Researcher: The target is an HTH iclR-type domain-containing protein from Comamonadaceae.

Target sequence: MQDFSTMTQGQQFQAQRHRISFAMSNFTLPLLRGVYQAFGGDMLQCIVLGEIAEHNAGRWLAREDNDPQALEDLERHPEVLRPCNALSIAEATGIPRETVRRKVLTLIENGMVYRAENGQLFVHPSVPDKFESMTQAMVPALLEAAQRIQARLEP

Starting binder: MSEETFRELFEVFQRAIREVREVLEKAEEKGGSIDSLTMYKLMILMNRALRGFLEILAREAENS

Predicted structure:
């Protein structure tokens, strides 16, 4: 399969710019709408949650032989997940630490994040289930948009 | 939307496609069903795409 970046450097990319933009919007707009609804319009909560998830997942995902049930057991999280804190999230996102702390408190109240006694942050095991329907809808939408773009770049 | 902004948005989109395909190819090697590990990875990738789009669009709004 051709790399889209190779195809977009030529005149074909410029000639099809409006159709490519439209195809991307068929993925981007539903994604934004779903996230907006899930976080009550507070997109910073989404950004903070996602960064916590990326930090946590780094250790677990690198160990490809992991038991999937480990994500569902909070007592195993410190063992199998990479911990993080508000400072590291602020540094990674560029969001001021005080703002990150406020979003973390809201995420804890909403059951999406929990904080261990030592202040380490973990994504609650219910989060993948909460977003499963949206993820299952958005992945095919992304791939369909990719197919439409590929078709428009072919002569 | 400027040509530069369009190119940046498209690069976020291309990366998302490449990363999602890699995850799905690995899942297929294990029998093709989507387990919780694969779902977690896909969730992270959708969030990465979102953050990439938001960063670019926010920067564009500040420059207008």
């Amino acid at each position: 399969m051709q790399d889209f970046s190779t195809m977009t450097q030529g005149q074909q990319f410029q000639a099809q710019r409006h159709r490519i933009s439209f195809a991307m919007s068929n993925f981007t707009l539903p994604l934004l709408r779903g996230v907006y609804q899930a976080f009550g319009g507070d997109m910073l909560q989404c950004i903070v949650l996602g960064e916590i998830a990326e930090h946590n997942a780094g250790r677990w995902l690198a160990r490809e032989d992991n038991d999937p049930q480990a994500l569902e057991d909070l007592e195993r999280h410190p063992e199998v997940l990479r911990p993080c804190n508000a400072l590291s999230i602020a540094e990674a996102t560029g969001i001021p630490r005080e703002t990150v702390r406020r979003k973390v408190l809201t995420l804890i109240e909403n059951g999406m994040v929990y904080r261990a006694e030592n202040g380490q942050l973990f994504v609650h095991p219910s989060v993948p289930d909460k977003f499963e329907s949206m993820t299952q809808a958005m992945v095919p939408a992304l791939l369909e948009a990719a197919q439409r773009i590929q078709a428009r770049l072919e002569p | 939307m400027s040509e530069e902004t369009f190119r940046e948005l498209f690069e976020v989109f291309q990366r998302a496609i490449r990363e999602v395909r890699e995850v799905l190819e690995k899942a297929e090697e294990k029998g093709g069903s989507i387990d919780s590990l694969t779902m977690y990875k896909l969730m992270i990738l959708m969030n990465r795409a979102l953050r990439g789009f938001l960063e670019i669009l926010a920067r564009e709004a500040e420059n207008s």

Modeller: Every structure here is predicted, and every binding outcome is inferred from those structures rather than measured.

Researcher: The first design swaps binder Phe10 to Met, Phe13 to Trp and Gln14 to His. Both rings touch target Met24 and Ile149, and the glutamine touches target Phe4. What happens?

Modeller: Predicted affinity falls sharply. Trp13 keeps the old partners, but Met10 and His14 lose target Phe4. The original rings may fit this hydrophobic surface better.

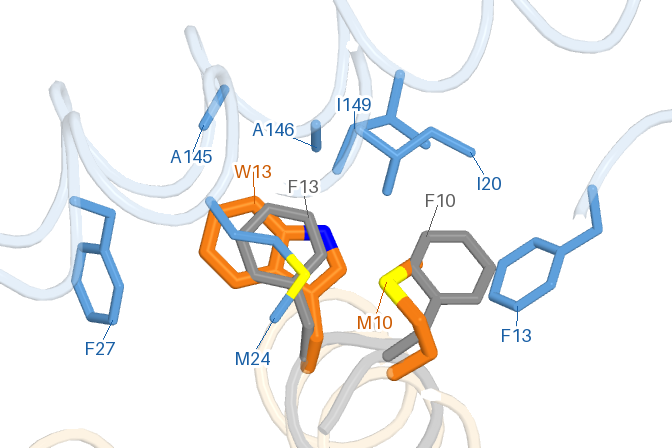
Phe13 to Trp and Phe10 to Met, with old side chains gray, new ones orange, and target residues including Met24 and Ile149 blue. Here and below, any dashes link polar atoms that lie close in one sampled model; the text counts only contacts that most of the models share.

Researcher: What about Arg21 to Phe, Lys26 to Ile, Leu37 to Phe and Leu50 to Lys? Their respective target partners include Met1, Glu64, Trp60 and Leu31.

Modeller: The modelled interaction gets much weaker. The Glu64 salt bridge disappears, and Lys50 puts a probably costly charge among target Leu31, Val35 and Cys46.

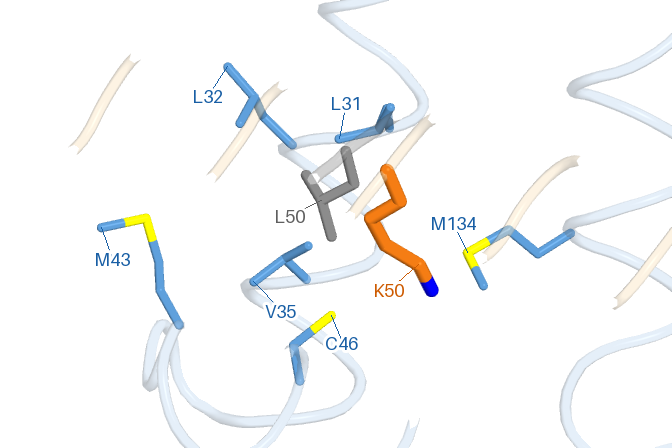
Leu50 to Lys near target Leu31, Val35 and Cys46.

Researcher: And Ala16 to Phe with Leu37 to Val? The alanine touches target Leu142, the leucine target Trp60 and Leu61.

Modeller: Predicted affinity rises, making this the parent for subsequent swaps. Phe16 adds target Phe27 and Met138, plausibly filling spare hydrophobic space, while Val37 meets target Trp60 and Pro68. Either swap could be responsible.

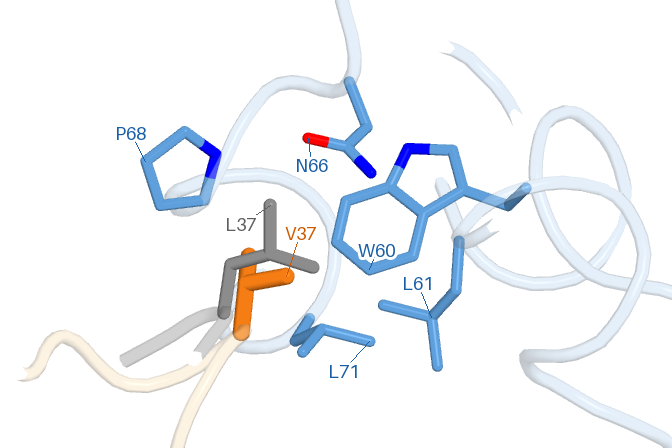
Leu37 to Val near target Trp60, Leu61 and Pro68.

Researcher: Next come Phe53 to Tyr, against target Thr28, and Leu54 to Trp, against target Met43.

Modeller: Predicted affinity hardly changes, so the parent stays. Tyr53 keeps its partner and Trp54 meets target Ile47, suggesting room for bulk without reward.

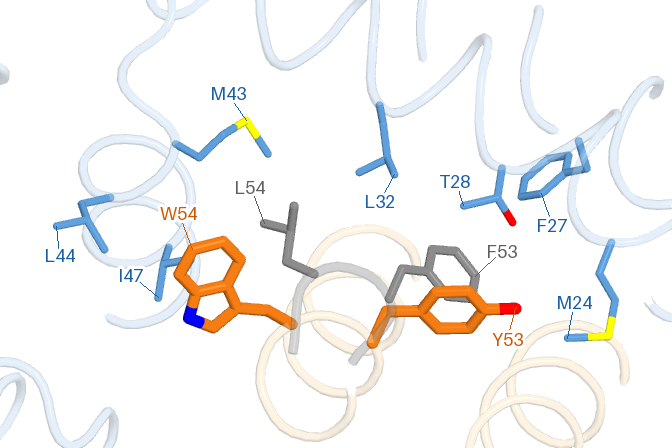
Leu54 to Trp and Phe53 to Tyr near target Thr28 and Ile47.

Researcher: How about Phe6 to Leu, Leu42 to Met, Ile44 to Glu and Asn47 to Arg? Their target contacts include Ile20, Val139, Glu54 and Gly50, respectively.

Modeller: The predicted effect is strongly negative, and no reliable pose emerges to explain it. Repulsion between binder Glu44 and target Glu54 is one guess.

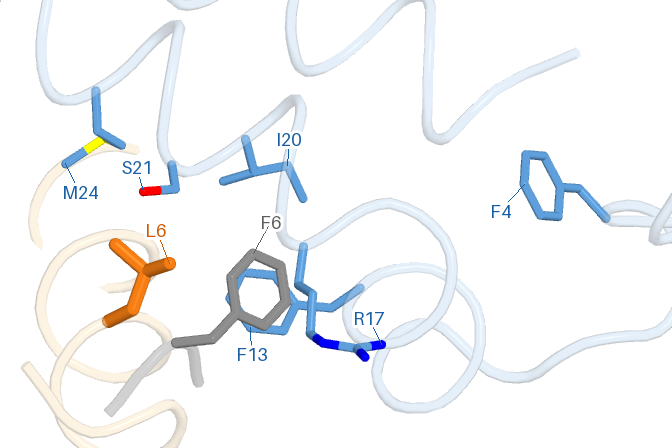
Phe6 to Leu with target Arg17, Ile20 and Met24.

Researcher: Consider Met39 to Leu, Met46 to Arg and Phe53 to Tyr. Met39 touches target Glu132, Thr135 and Gln136; Met46, target Leu31, Met134 and Met138; Phe53, target Thr28.

Modeller: This is predicted to strengthen binding and becomes the parent. Leu39 picks up target Pro128, and Arg46 target Val35. Arginine's long carbon stem may suit that nonpolar patch, though its contribution isn't isolated.

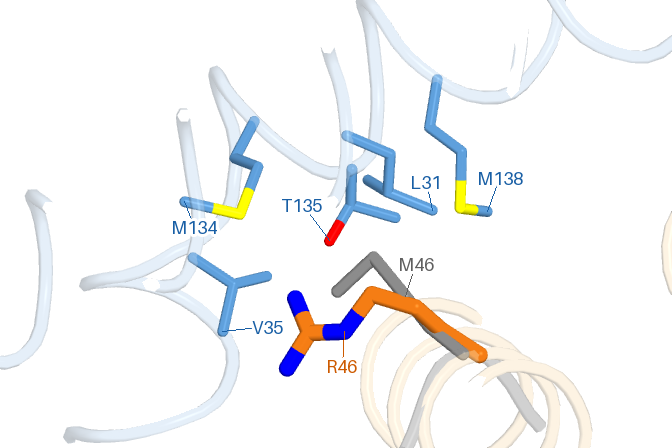
Met46 to Arg near target Leu31, Val35 and Met138.

Researcher: And Glu3 to Gln with Tyr40 to Phe? Glu3 hydrogen-bonds to target Gln14, and Tyr40 rests against target Ala53, Ala57, Leu71 and Pro128.

Modeller: The predicted effect is neutral, leaving the parent in place. Gln3 loses the hydrogen bond, while Phe40 trades target Ala53 for Trp60 and Val123. The hydroxyl appears dispensable.

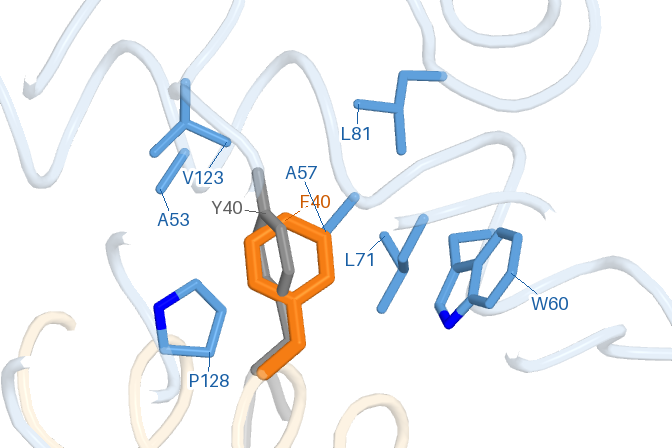
Tyr40 to Phe near target Ala57, Trp60 and Pro128.

Researcher: What of Phe10 to Val, Phe13 to Ala, Leu42 to Asn and Ile44 to Met? The rings share target Met24 and Ile149; Leu42 touches target Thr135, and Ile44 target Ala53 and Glu54.

Modeller: Predicted affinity is far lower. Val10 loses target Ile20, and Ala13 loses target Leu142, Ala145 and Ile149. The other two keep their partners, so lost hydrophobic burial on the first helix seems the likelier cause.

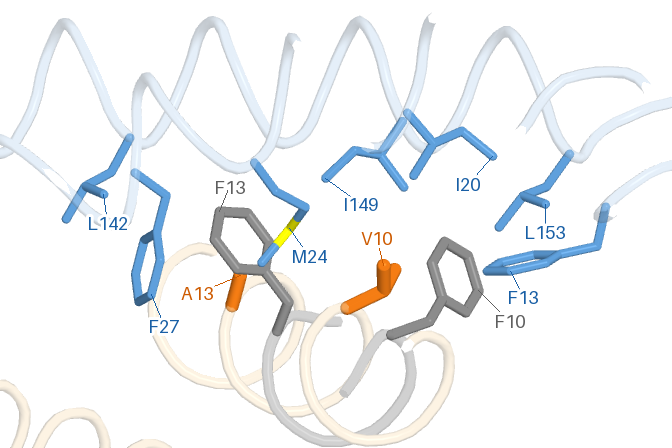
Phe13 to Ala and Phe10 to Val near target Met24 and Ile149.

Researcher: Suppose we revert Val37 to Leu, Leu39 to Met and Arg46 to Met, currently touching target Trp60, Pro128 and Val35, respectively.

Modeller: The modelled interaction gets weaker. Leu37 keeps the same partners, but the methionines lose target Pro128 and Val35, hinting that those contacts help.

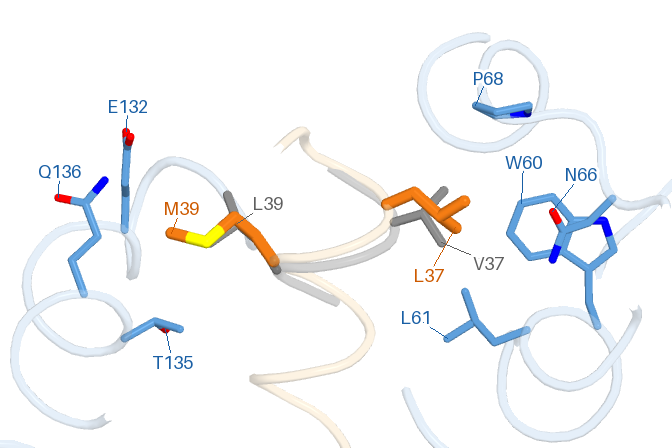
Val37 to Leu and Leu39 to Met near target Trp60 and Glu132.

Researcher: Then Phe16 to Met, Arg18 to Glu, Glu22 to Lys and Ile56 to Thr? Only Phe16 consistently touches the target, at Phe27, Met138 and Leu142.

Modeller: Predicted affinity falls. Met16 retains those partners and the others still lack lasting contacts, so the cause is unclear. A ring may fill the space better.

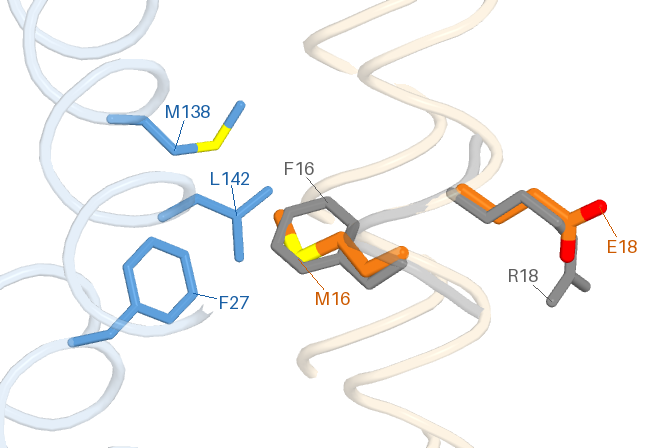
Phe16 to Met and Arg18 to Glu with target Phe27, Met138 and Leu142.

Researcher: What about Phe10 to Trp and Arg46 to Leu? Phe10 touches target Phe13, Ile20, Met24 and Ile149; Arg46, target Leu31, Val35 and Met138.

Modeller: Together they are predicted to weaken binding greatly. Trp10 loses target Met24, and Leu46 keeps only target Leu31. Shape apparently matters beyond hydrophobicity.

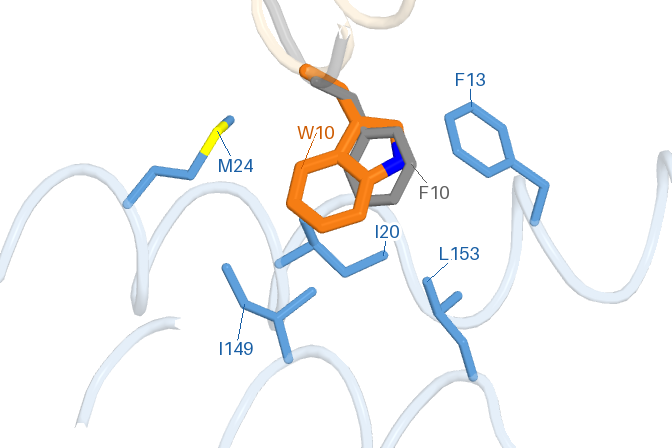
Phe10 to Trp near target Ile20, Met24 and Ile149.

Researcher: And Phe10 to Pro, in that same patch, with Arg21 to Ile and Lys30 to Arg? Those two only graze the target, around Leu143 and Glu64.

Modeller: Predicted affinity drops steeply. There is no dependable pose to interpret, but proline could distort the first helix as well as remove the ring.

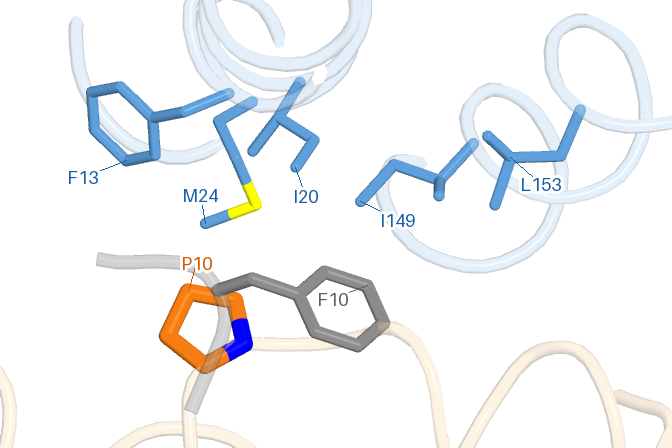
Phe10 to Pro with target Ile20, Met24 and Ile149.

Researcher: Take Ile17 to Val, Ile34 to Trp, Met43 to Phe and Leu50 to Val. Loop residue Ile34 has no regular partner. Ile17 touches target Leu142 and Ala146; Met43, target Val127; Leu50, target Leu31 and Leu32.

Modeller: Predicted affinity is higher, and this becomes the parent. Trp34 reaches target Thr135, Gln136 and Val139, while Phe43 adds target Leu49, Ala53 and Phe131. Both valines keep the old partners, with Val50 adding target Val35. The new rings plausibly bury more surface, but no swap is tested alone.

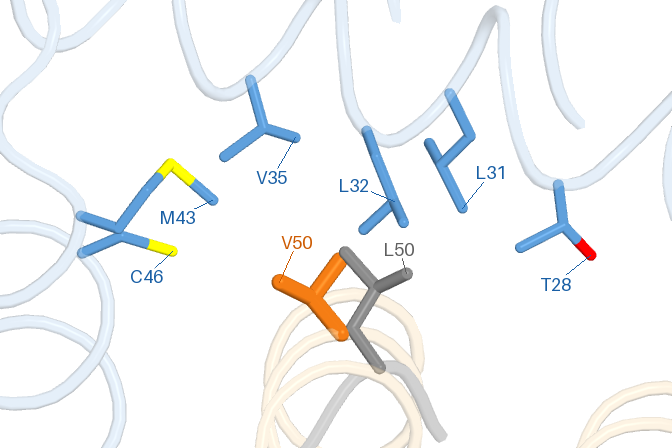
Leu50 to Val near target Leu31, Leu32 and Val35.

Researcher: How do Arg18 to Glu and Arg46 to Lys fare? Only Arg46 has lasting contacts, with target Leu31, Val35, Met134 and Met138.

Modeller: Predicted affinity holds level, and the parent remains. Lys46 keeps just target Leu31 and Met138, so arginine's additional contacts seem inessential.

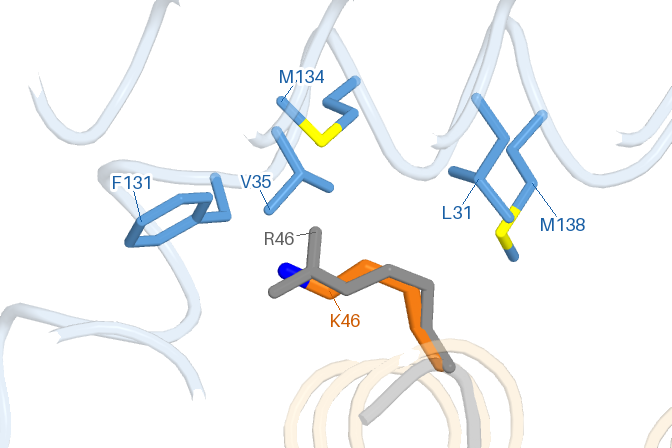
Arg46 to Lys near target Leu31 and Met138.

Researcher: What about Phe13 to Leu, Lys41 to Tyr, Ile44 to Val and Leu54 to Val? Phe13 bridges the target helices bearing Met24 and Leu142; the others touch target Leu61, Ala53 and Ile47, respectively.

Modeller: The modelled interaction is about as strong, so the parent stays. Leu13 keeps only target Met24 and Phe27, Tyr41 and Val44 retain their partners, and Val54 makes only glancing contact. Leucine may be large enough at position 13.

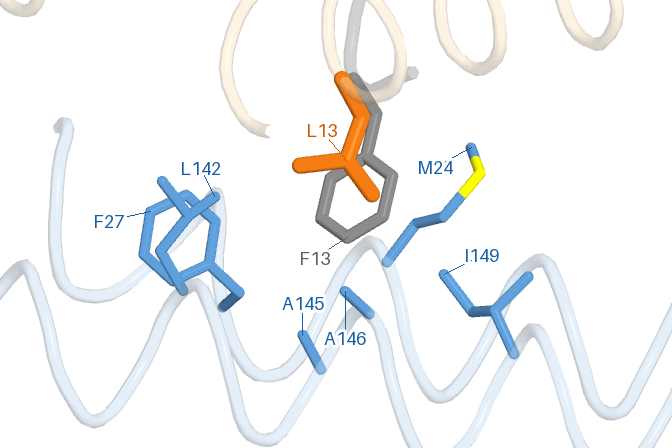
Phe13 to Leu near target Met24, Phe27 and Leu142.

Researcher: And Val37 to Ile, Arg46 to Thr and Asn47 to Met, which lie against target Trp60, Val35 and Gly50, respectively?

Modeller: Predicted affinity is essentially unchanged, and the parent is kept. Thr46 nearly loses contact, but Ile37 adds target Leu61 and Leu71, and Met47 adds target Val35 and Cys46, perhaps compensating.

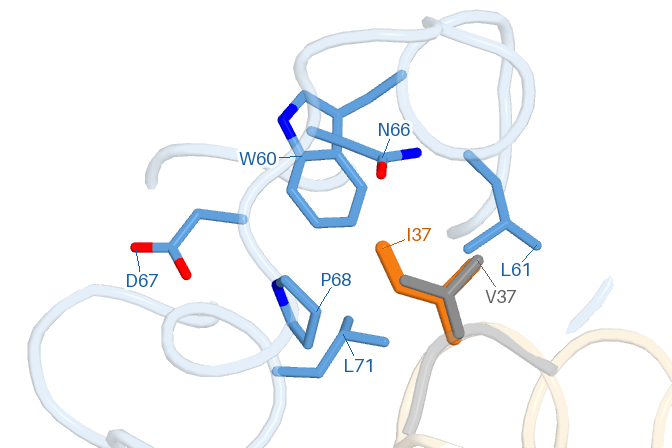
Val37 to Ile near target Trp60, Leu61 and Leu71.

Researcher: Next are Leu9 to Arg, Lys41 to Met, Phe43 to Ser and Tyr53 to Met. Their respective target partners include Met24, Leu61, Phe131 and Thr28.

Modeller: The predicted effect is heavily negative. The binder shifts, Arg9 only brushes target Met24, and Ser43 meets target Glu54 instead of the hydrophobic pocket. Emptying that pocket may help dislodge it.

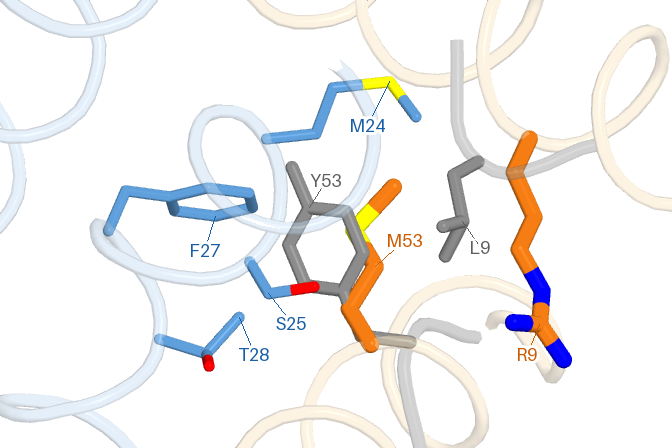
Tyr53 to Met and Leu9 to Arg near target Met24 and Thr28, with the old binder overlaid on the new pose.

Researcher: What of Phe6 to Ser, Phe13 to Tyr, Val37 to Trp and Arg46 to Tyr? Their target contacts include Ile20, Leu142, Pro68 and Leu31, respectively.

Modeller: Predicted affinity is much lower. Ser6 scarcely reaches the target, Trp37 loses target Pro68, and Tyr46 loses target Leu31. Tyr13 hydrogen-bonds to the target backbone at Leu142 and Ala146, apparently without offsetting the lost packing.

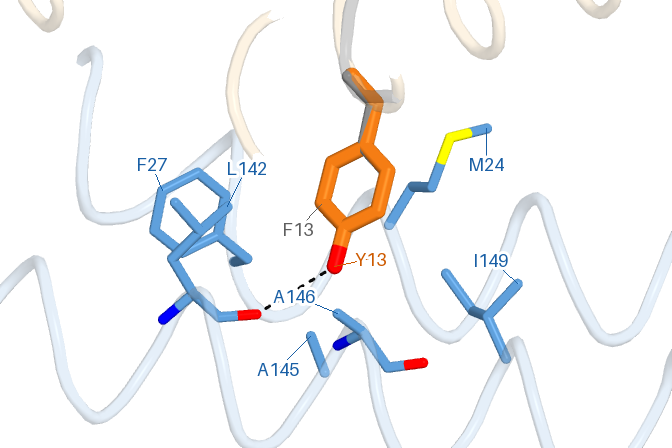
Phe13 to Tyr near target Leu142 and Ala146.

Researcher: Which design comes out best?

Modeller: The one carrying Phe16, Val17, Trp34, Val37, Leu39, Phe43, Arg46, Val50 and Tyr53, with predicted affinity far above the start: MSEETFRELFEVFQRFVREVREVLEKAEEKGGSWDSVTLYKLFILRNRAVRGYLEILAREAENS

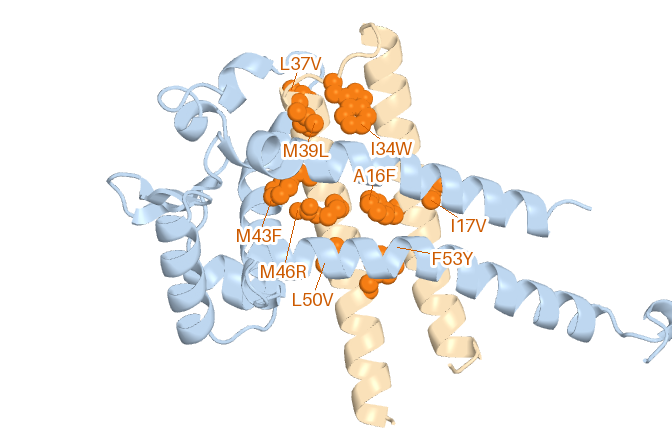
The final complex, with the target pale blue, the binder pale orange and side chains changed from the start as orange spheres.

Researcher: So what does this target want?

Modeller: The predictions favor well-fitted hydrophobic side chains on both binder helices, though grouped swaps leave individual roles uncertain. On the first, that means phenylalanines at 6, 10 and 16, and Phe or Leu at 13, covering target Ile20, Met24, Phe27 and Leu142. Further along, they favor Trp34 against target Val139, a ring at 40, Phe43 against target Val127 and Phe131, and aliphatic residues at 37, 39, 44 and 50. Position 46 accepts Arg or Lys, while binder Arg48 and Arg51 form salt bridges with target Glu54 and Glu51.

They disfavor designs that replace Phe10, put tiny side chains at 6, 13 or 43, introduce charge at 9, 44 or 50, or place proline within the first helix.